Designing a nanobody against pyridoxal phosphate homeostasis protein from Clostridia

The site chosen here on pyridoxal phosphate homeostasis protein poses a mixed chemical problem. Much of the surface is basic, with arginines and lysines spread across it, yet small greasy patches lie between them, and a few acidic side chains and exposed backbone groups offer polar anchor points. A binder has to cover the greasy patches and satisfy the polar groups without bringing positive charge too close to the basic ones. All structures and binding outcomes described here are computed; none has been measured.

Target sequence: MENYVYIENNLKSLTEEISSLAEKVGRRVTLVSVTKSGTDEELIALCRAGASDVGENRPQELVRRGTLLSEQGLSPRLHEIGNLQRNKVKYIIDRVALIHSLDSEPLAAEIDRQAKRVGRRVPVLIEINSGREEAKGGIMPECAEQFAEAVRKYENLSLSGVMTMGPALDKEEELRPYFRLTKEIFDNLEKKGYFEGDGILSMGMSDSYRVAIEEGSTLVRVGRRLFSKE

The binder is a nanobody, numbered sequentially along the chain shown rather than by an antibody scheme.

Starting binder sequence: EVQLQASGGGFVQPGGSLRLSCAASGATFNNYGMGWFRQAPGKEREFVSAISLKSDDSHYYADSVKGRFTISRDNSKNTVYLQMNSLRAEDTATYYCAWARTYRGSYVYQYWGQGTQVTVSS

Co-folded model of the target and the binder:
């Protein structure tokens, strides 16, 4: 039998750190375990150790691994955290808990159409291009409210918050202004009543979640450290 | 582990009726829903009906089946039923039951049963 104690220890350590940071800011913070770097066996071990939310970048992997987990009697919430092409929506729409990467009206329309086919209203987050990088996806910060208004017309979407990746930078402190900008956008949309339920602010990854939590994140996406053998 | 068993399919003439059953086992029920889906050959699986397993008995129908199908439940048997009346040829499909958890007011269909075939033909 393979020994997966390192997975259990990594999850416990990360969860305790996130809980401590969240307590300091008076907020609850959800951990989404980013699983693309792990093997199927590591994923099973992670979920057995108590991971309640897992994120996949590729839609067809989300389906394959979701099925694998269900066959093991495991049912974490499945998050689509990568670029979602319109032609892939149909594969995930019955089982995805939250789509983090909504960044165009054509994608919103396709999610809406597929959600209707399966009788769902699907929670979505607007992805914000906080670095203003033309080559990347996401809605430009100044367009966020106009886009949120456009999303409201889709009856099968449940607009639940925003997400950002931020630019690729060496030090997590350099990401602080981009997280702050995204928090400002989040607060404005929440104040104006755009979100259904409590809003989700999805920002912070393996090298940045501490700063992201300080800047208002309610959901962090951490992967690499979960699968590290030290 | 949740296991779902759909049954009650068969061959029926147009205008006829069938009653499908979906029995669930191995579950601790908490804020779950159950749904019926169908898939005709060459088509995507589509929603038919769903029922809340909470005390409010909320239930939902696809437009194509409203007035003809009735969903119900028997929690003492962990079973959901789909009464299908006034069947039409276009109702021919494999019918699946699925058990959902809720997340932010949405059903997320995580557990799927084996299908049962319904064939409506003269």
């Amino acid at each position: 039998m393979e020994n997966y104690v390192y997975i259990e220890n990594n999850l416990k350590s990360l969860t305790e750190e996130i809980s401590s940071l969240a307590e300091k800011v008076g907020r609850r913070v959800t951990l989404v375990s980013v699983t693309k770097s792990g093997t199927d066996e590591e994923l099973i071990a992670l979920c057995r150790a108590g991971a309640s939310d897992v994120g996949e970048n590729r839609p067809q992997e989300l389906v394959r691994r979701g099925t694998l987990l269900s066959e093991q009697g495991l049912s974490p919430r499945l998050h689509e955290i990568g670029n979602l092409q319109r032609n892939k929506v149909k594969y995930i729409i019955d089982r995805v808990a939250l789509i983090h990467s909504l960044d165009s009206e054509p994608l919103a329309a396709e999610i809406d159409r597929q959600a209707k086919r399966v009788g769902r209203r699907v929670p979505v987050l607007i992805e914000i291009n906080s670095g203003r990088e033309e080559a990347k996806g996401g809605i430009m910060p100044e367009c966020a409210e106009q886009f949120a208004e456009a999303v409201r017309k889709y009856e099968n979407l449940s607009l639940s918050g925003v997400m950002t990746m931020g630019p690729a930078l060496d030090k997590e402190e350099e990401l602080r202004p981009y997280f702050r900008l995204t928090k400002e956008i989040f607060d404005n949309l929440e104040k104006k009543g755009y979100f259904e339920g409590d809003g989700i602010l999805s920002m912070g990854m393996s090298d940045s979640y501490r700063v992201a939590i300080e800047e208002g994140s309610t959901l962090v996406r951490v992967g690499r450290r979960l699968f590290s053998k030290e | 582990e949740v296991q779902l068993q759909a049954s009650g399919g068969g061959f029926v003439q147009p205008g006829g009726s069938l009653r499908l059953s979906c029995a669930a086992s191995g579950a601790t029920f908490n804020n779950y829903g159950m749904g019926w889906f169908r898939q005709a050959p060459g088509k995507e699986r589509e929603f038919v009906s769903a029922i809340s397993l909470k005390s409010d008995d909320s239930h939902y129908y696809a437009d194509s089946v409203k007035g003809r199908f009735t969903i119900s439940r028997d929690n003492s048997k962990n079973t959901v039923y789909l009464q299908m009346n006034s069947l039409r040829a276009e109702d021919t499909a494999t019918y699946y039951c699925a058990w959902a958890r809720t997340y932010r007011g949405s059903y997320v269909y995580q557990y799927w049963g084996q299908g049962t075939q319904v064939t409506v033909s003269s």

In the starting model, the binder's framework residues Phe37, Glu44, Arg45 and Phe47 sit against target residues Lys90, Arg117, Val118 and Gly119. The rest of the contact comes mostly from the third CDR loop, residues 101 to 111 of the binder, and every change below falls in that loop. Each design is built on the current lead, which at first is the starting binder.

The first design puts methionine in place of Tyr103 and arginine in place of Gln110. Tyr103 lies against the target's Arg77, Ala97 and Pro123, while Gln110 hydrogen-bonds to Ser70 through its backbone and to the backbone of Pro76 through its side chain. The pair ranks far lower in the calculation, and the starting binder remains the current lead. The model cannot place the altered loop with confidence, so there are no new contacts to read. One possible reason is that the new arginine adds positive charge to an already basic neighborhood, but the two changes are not separated.

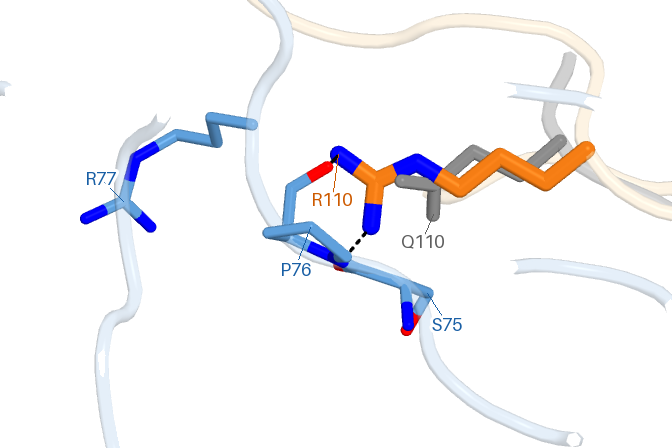
Close-up of arginine in place of Gln110, with the old side chain gray, the new one orange, and target residues Ser75, Pro76 and Arg77 blue. Only one of the repeated predictions is pictured each time, with dashes for its possible hydrogen bonds; the description keeps to bonds found in a majority of the models.

The next design has tyrosine in place of Arg101, a residue near the start of the loop that makes only slight contact with the target's Ser75. This single change is favored by the calculation and is carried forward. Tyr101 now lies against the target's Arg77. A likely reason is that a positive charge near Arg77 gives way to a neutral aromatic ring, which can rest comfortably on an arginine.

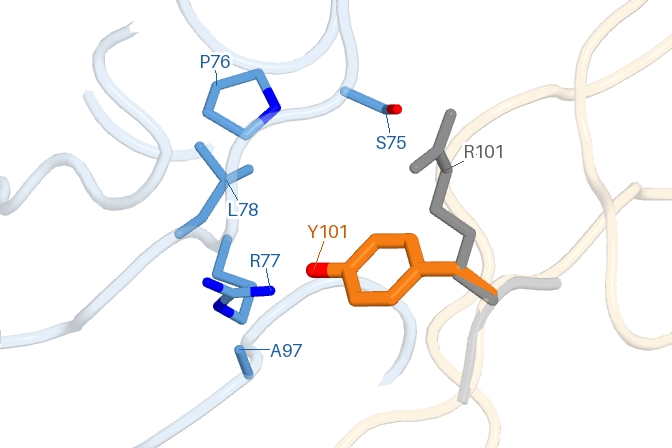
Close-up of tyrosine in place of Arg101, near target residues Ser75, Arg77 and Ala97.

Position 101 changes again, with phenylalanine in place of Tyr101, which removes only the hydroxyl from the ring that covers Arg77. The predicted binding is essentially unchanged, and Tyr101 stays in the current lead. Phe101 still covers Arg77 and also touches Ser75. It seems that the ring matters here and the hydroxyl adds little.

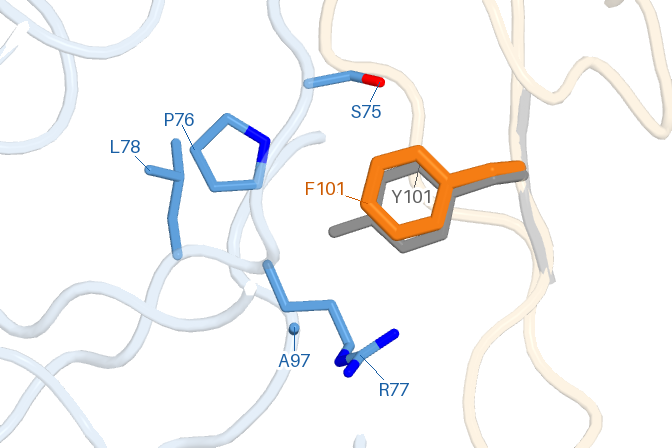
Close-up of phenylalanine in place of Tyr101, near target residues Ser75 and Arg77.

Aspartate in place of Ser106 comes next. The serine side chain hydrogen-bonds to the target's Arg120 and to the backbone of Arg121. The design ranks level with the current lead, which keeps its serine. In the model, Asp106 forms a salt bridge with Arg120, keeps the bond to the backbone of Arg121, and packs against Arg120, Arg121 and Pro123. The contacts alone do not explain why this added attraction brings no predicted gain.

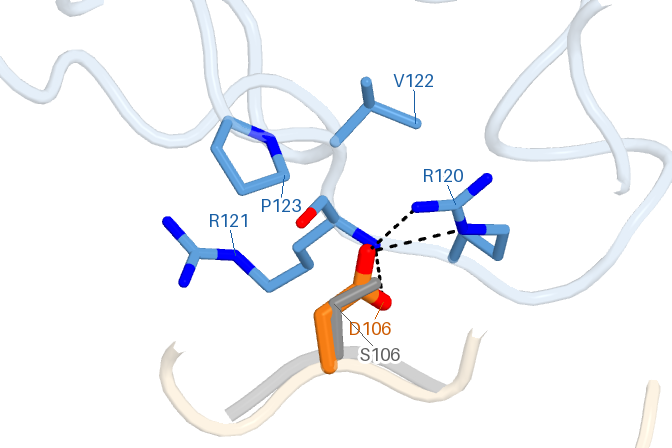
Close-up of aspartate in place of Ser106, near target residues Arg120, Arg121 and Pro123.

Another design combines lysine in place of Tyr103 with phenylalanine in place of Tyr107. Tyr103 covers Arg77, Ala97 and Pro123; Tyr107 reaches Arg120 through a backbone hydrogen bond. The pair is a far poorer predicted binder and is not kept. No trustworthy placement of the loop emerges, so the new contacts are unknown. Lysine probably suits this spot badly, since it trades an aromatic ring for a positive charge near Arg77, though the share due to Phe107 cannot be told.

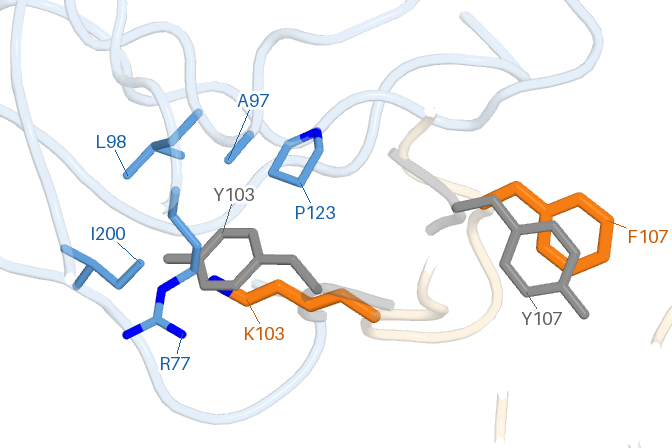
Close-up of lysine in place of Tyr103 and phenylalanine in place of Tyr107, near target residues Arg77, Ala97 and Pro123.

Here isoleucine stands in place of Thr102 and leucine in place of Tyr107. Thr102 has no lasting contact with the target, and Tyr107 contributes its backbone hydrogen bond to Arg120. The modelled interface improves, and both changes join the current lead. Ile102 still touches nothing on the target, and Leu107 keeps the same backbone bond. The visible gain is at Gln110, whose side chain now hydrogen-bonds to Ser70 and to the backbone of Leu74. How the two changes bring this about is not clear from the contacts, and neither can be credited alone.

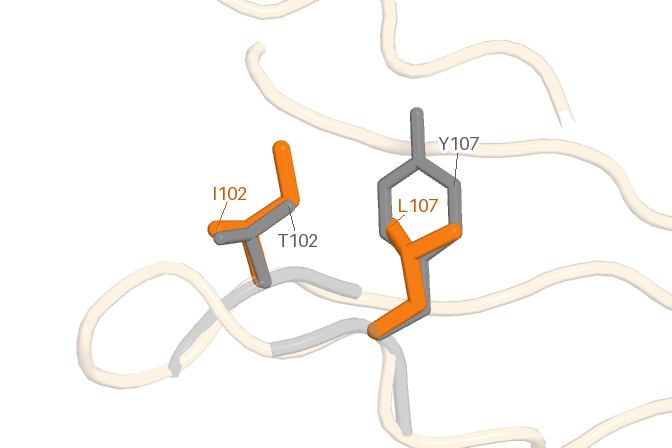
Close-up of leucine in place of Tyr107 and isoleucine in place of Thr102, where no target residue is close enough to be drawn.

The following design has arginine in place of Tyr101 and valine in place of Leu107. Tyr101 covers the target's Arg77, and Leu107 bonds to Arg120 through its backbone. The calculation strongly disfavors the pair, and the current lead stands. Arg101 hydrogen-bonds to the backbone of Ser75 but sits close to Arg77, while Val107 keeps the backbone bond. Nearby, Tyr103 and Arg104 lose their packing on Pro123, and Arg104 loses its bond to Ser160. Repulsion between like charges at Arg77 is a plausible cause, with any effect of valine unresolved.

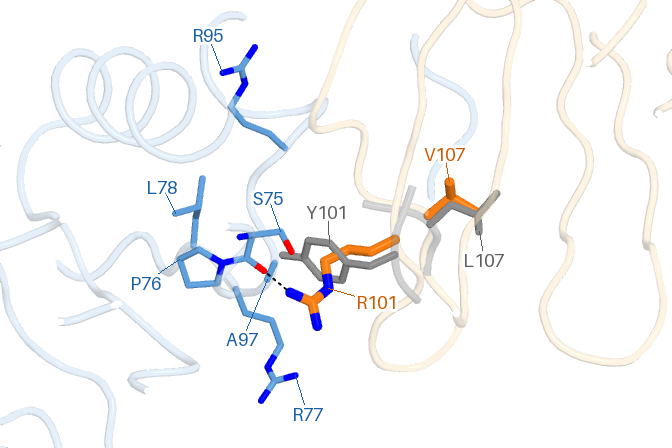
Close-up of arginine in place of Tyr101 and valine in place of Leu107, near target residues Ser75, Arg77 and Arg95.

Two aromatic residues at the end of the loop change together: phenylalanine in place of Tyr109 and tryptophan in place of Tyr111. Tyr109 pairs backbone to backbone with the target's Asp94 and packs on Arg120; Tyr111 rests on Ser70. The design ranks lower in the calculation and is set aside. Phe109 keeps both of its contacts, and Trp111 spreads over Ser70 and Glu71. Gln110, however, gives up its side-chain bonds to Ser70 and the backbone of Leu74 and its packing on Ser75, bonding instead to the backbone of Arg95. The bulkier Trp111 may disturb its neighbor, but the pairing leaves this open.

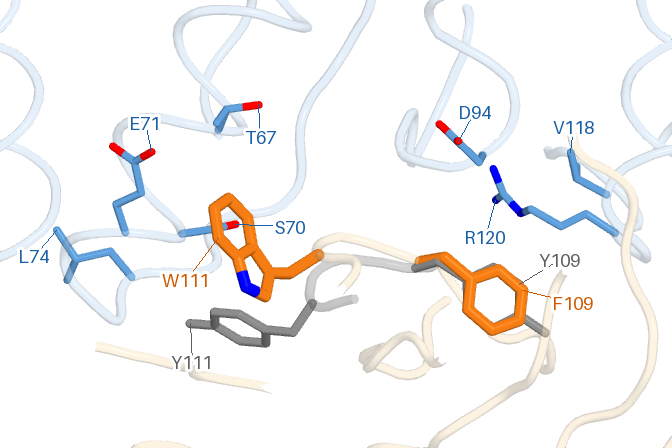
Close-up of phenylalanine in place of Tyr109 and tryptophan in place of Tyr111, near target residues Ser70, Glu71, Asp94 and Arg120.

Two lysines are tried next, in place of Arg104 and Tyr109. Arg104 packs on Pro123 and Ile200, and its side chain hydrogen-bonds to Ser160 and to the backbone of Glu196 and Asp198. Tyr109 pairs with Asp94 and covers Arg120. The predicted binding deteriorates sharply, and the current lead is retained. The model loses confidence in the pose, so no replacement contacts can be described. Lysine has fewer hydrogen-bonding groups than arginine, which may matter at 104, but the two positions fall together.

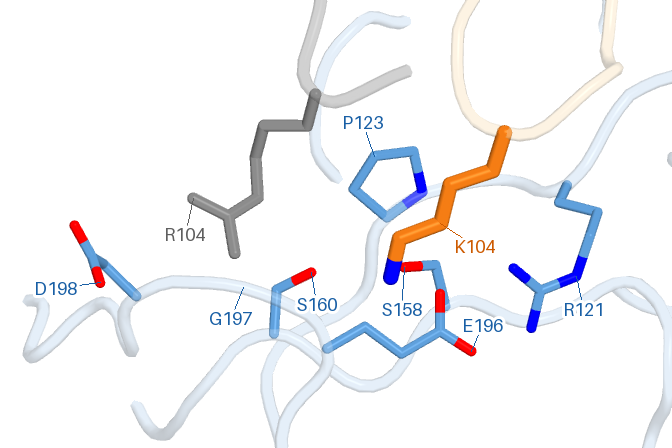
Close-up of lysine in place of Arg104, laid onto the earlier design's pose, near target residues Ser160, Glu196 and Asp198.

Histidine in place of Ser106 is paired with lysine in place of Leu107. Ser106 bonds to Arg120 and to the backbone of Arg121 and touches Pro123; Leu107 supplies its backbone bond to Arg120. This is a poorer predicted binder, and neither change is kept. His106 packs on Arg121 and hydrogen-bonds to Glu196, but the serine's contacts are gone. Lys107 keeps the backbone bond, while Gln110 loses its bond to Ser70. The loss of serine's compact polar contacts may be part of the reason, alongside whatever lysine contributes.

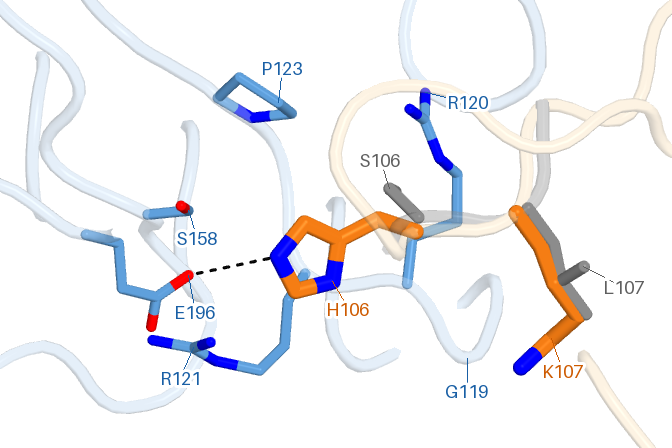
Close-up of histidine in place of Ser106 and lysine in place of Leu107, near target residues Arg120, Arg121, Pro123 and Glu196.

Serine in place of Tyr109 now accompanies histidine in place of Tyr111. The two tyrosines cover Arg120 and Ser70 respectively, and Tyr109 also pairs with the backbone of Asp94. The design is disfavored by the calculation, so both tyrosines stay. Ser109 keeps the backbone pairing but no longer covers Arg120; His111 packs on Ser70 and hydrogen-bonds to it. The binder's Arg45 gains a salt bridge with Asp94, while Gln110 swaps its side-chain bonds to Ser70 and Leu74 for a backbone bond to Ser70. Serine is probably too small to replace the ring at 109, though histidine may share the blame.

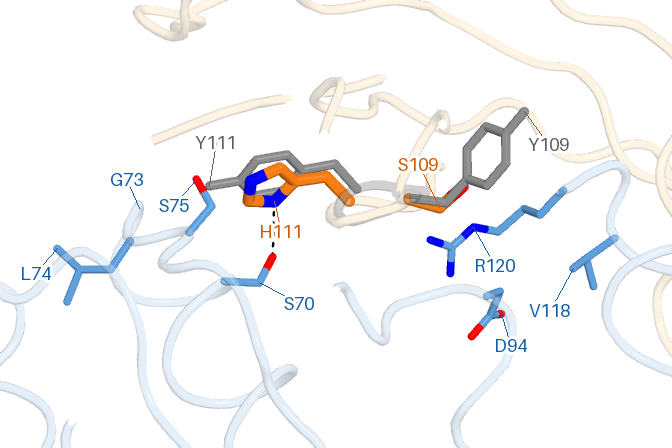
Close-up of serine in place of Tyr109 and histidine in place of Tyr111, near target residues Ser70, Leu74, Asp94 and Arg120.

Serine also goes in place of both Arg104 and Tyr109 in a single design. This puts at stake Arg104's bonds to Ser160 and the backbone of Glu196 and Asp198, along with Tyr109's cover over Arg120. The pair ranks far lower as a predicted binder, and the current lead is unchanged. Its pose is too uncertain for contacts to be read. Serine is much shorter than arginine and carries no charge, so it probably cannot do the same work at 104, but the design does not isolate that position.

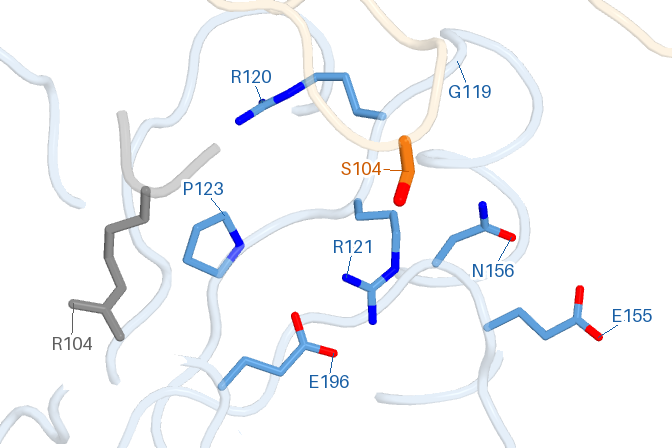
Close-up of serine in place of Arg104, laid onto the earlier design's pose, near target residues Arg120, Pro123 and Glu196.

A single change follows, phenylalanine in place of Tyr103, at the ring that covers Arg77, Ala97 and Pro123. The calculation sees no real difference, and Tyr103 stays. Phe103 makes the same three contacts, which suggests that the hydroxyl contributes little.

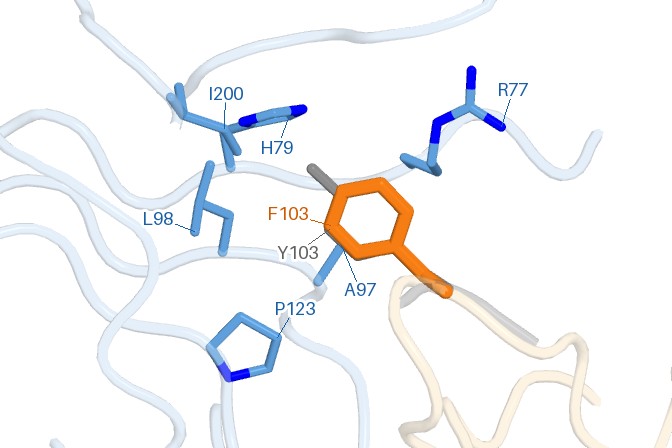
Close-up of phenylalanine in place of Tyr103, near target residues Arg77, Ala97 and Pro123.

Tryptophan is then placed at two positions, in place of Tyr103 and of Tyr109. The first covers Arg77, Ala97 and Pro123; the second pairs with Asp94 and packs on Arg120. The design ranks higher in the calculation, and both tryptophans enter the current lead. Trp103 keeps its predecessor's contacts and adds Leu98. Trp109 keeps the backbone pairing, packs on Asp94 as well as Arg120, and hydrogen-bonds through its side chain to the backbone of Val118. Tyr111 gains a bond to the backbone of Ser70, while Arg104 loses its packing on Pro123. The larger aromatic surfaces probably help, but the gain belongs to the pair.

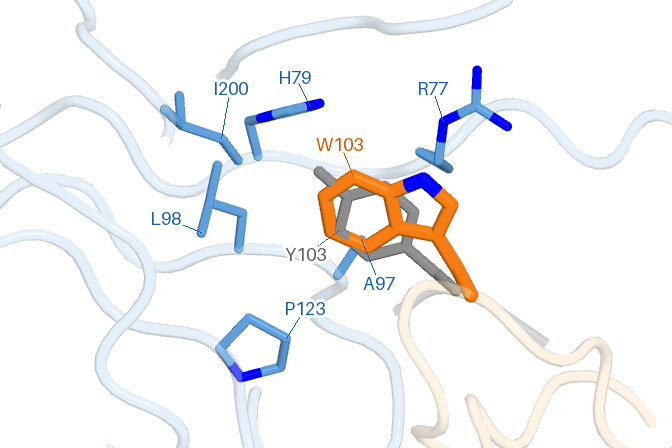
Close-up of tryptophan in place of Tyr103, near target residues Arg77, Ala97, Leu98 and Pro123.

Another design puts tyrosine in place of Trp109 and asparagine in place of Gln110. Trp109 has the contacts just described, and the Gln110 side chain bonds to Ser70, Ser75 and the backbone of Leu74. The modelled interface deteriorates, and the current lead holds. Tyr109 keeps Asp94 and Arg120 but loses the bond to Val118, and Asn110 keeps only a backbone bond to Ser70. Arg45 gains a salt bridge with Asp94 and Arg104 regains Pro123, but Ser106 loses Pro123 and Tyr111 its bond to Ser70. Asparagine's shorter side chain may reach less well, though the smaller ring at 109 could matter as much.

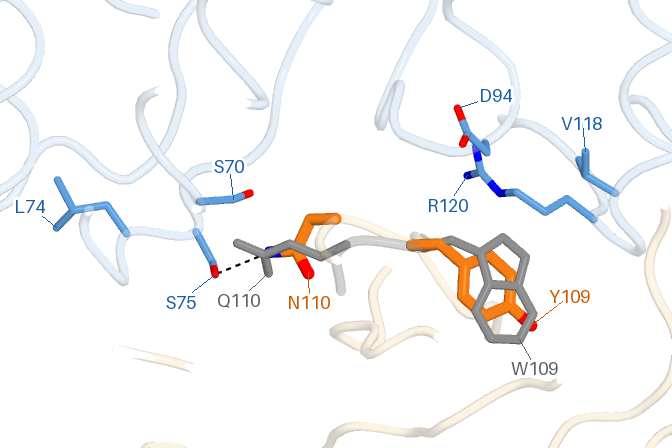
Close-up of tyrosine in place of Trp109 and asparagine in place of Gln110, near target residues Ser70, Leu74, Asp94 and Val118.

Isoleucine in place of Trp103 tests that position alone, where the tryptophan covers Arg77, Ala97, Leu98 and Pro123. It is a far poorer predicted binder, and Trp103 stays. Ile103 touches only Arg77, and bonds made by Gln110 to Ser75 and by Tyr111 to the backbone of Ser70 also disappear. A greasy side chain is evidently not enough in the model; isoleucine lacks the size and flat aromatic face of tryptophan.

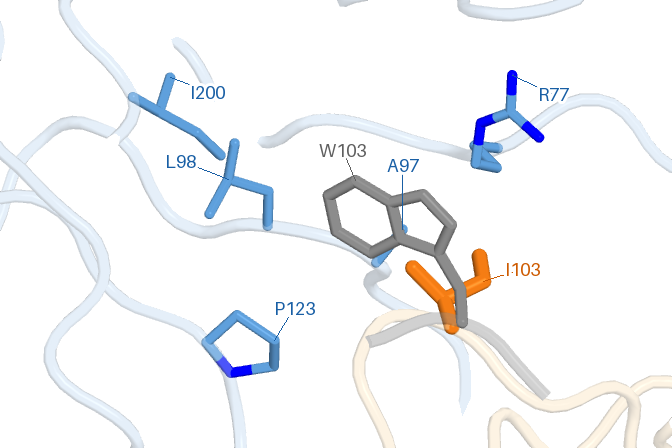
Close-up of isoleucine in place of Trp103, near target residues Arg77, Ala97, Leu98 and Pro123.

The best design overall is therefore the current lead with Tyr101, Ile102, Trp103, Leu107 and Trp109. It ranks far higher than the starting binder in the calculation, with a confidently modelled interface.

Final binder sequence: EVQLQASGGGFVQPGGSLRLSCAASGATFNNYGMGWFRQAPGKEREFVSAISLKSDDSHYYADSVKGRFTISRDNSKNTVYLQMNSLRAEDTATYYCAWAYIWRGSLVWQYWGQGTQVTVSS

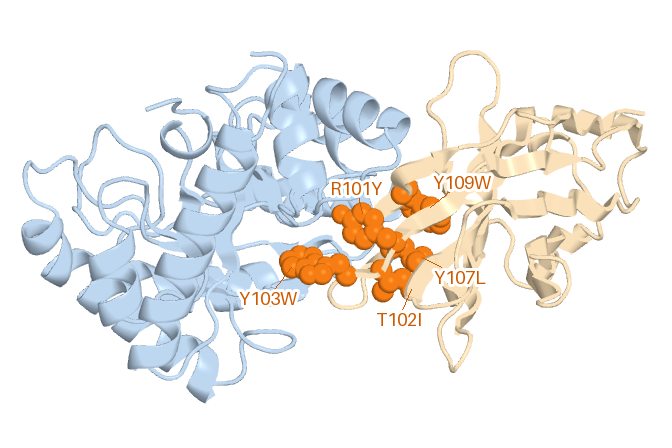
The whole final complex, with the target pale blue, the binder pale orange, and the side chains that differ from the start shown as orange spheres.

Taken together, the predictions favor a binder that lays aromatic rings over this target's basic and greasy surface. Position 103 gives the clearest lesson: a large aromatic side chain is favored over Arg77, Ala97, Leu98 and Pro123, and isoleucine alone is a poor substitute. At 101, a neutral ring over Arg77 is favored over arginine, with or without a hydroxyl. Position 109 also appears to want a broad ring, against Asp94 and Arg120, though every change there came with another.

The polar positions call for more caution. Arginine at 104 is the best-supported choice for reaching Glu196 and Asp198, yet its replacements were tried only alongside changes at 109. Glutamine at 110 and tyrosine at 111 suit the region around Ser70 in the best model, but their alternatives also came in pairs. At 106, serine and aspartate are predicted to be equivalent near Arg120 and Arg121. Position 107 holds Arg120 through its backbone, so its side chain is harder to judge, and the value of isoleucine at 102 is equally unsettled. The framework contacts around Arg117 and Val118 were never varied. What the predictions advise against most clearly is positive charge near Arg77 and the loss of the large ring at 103.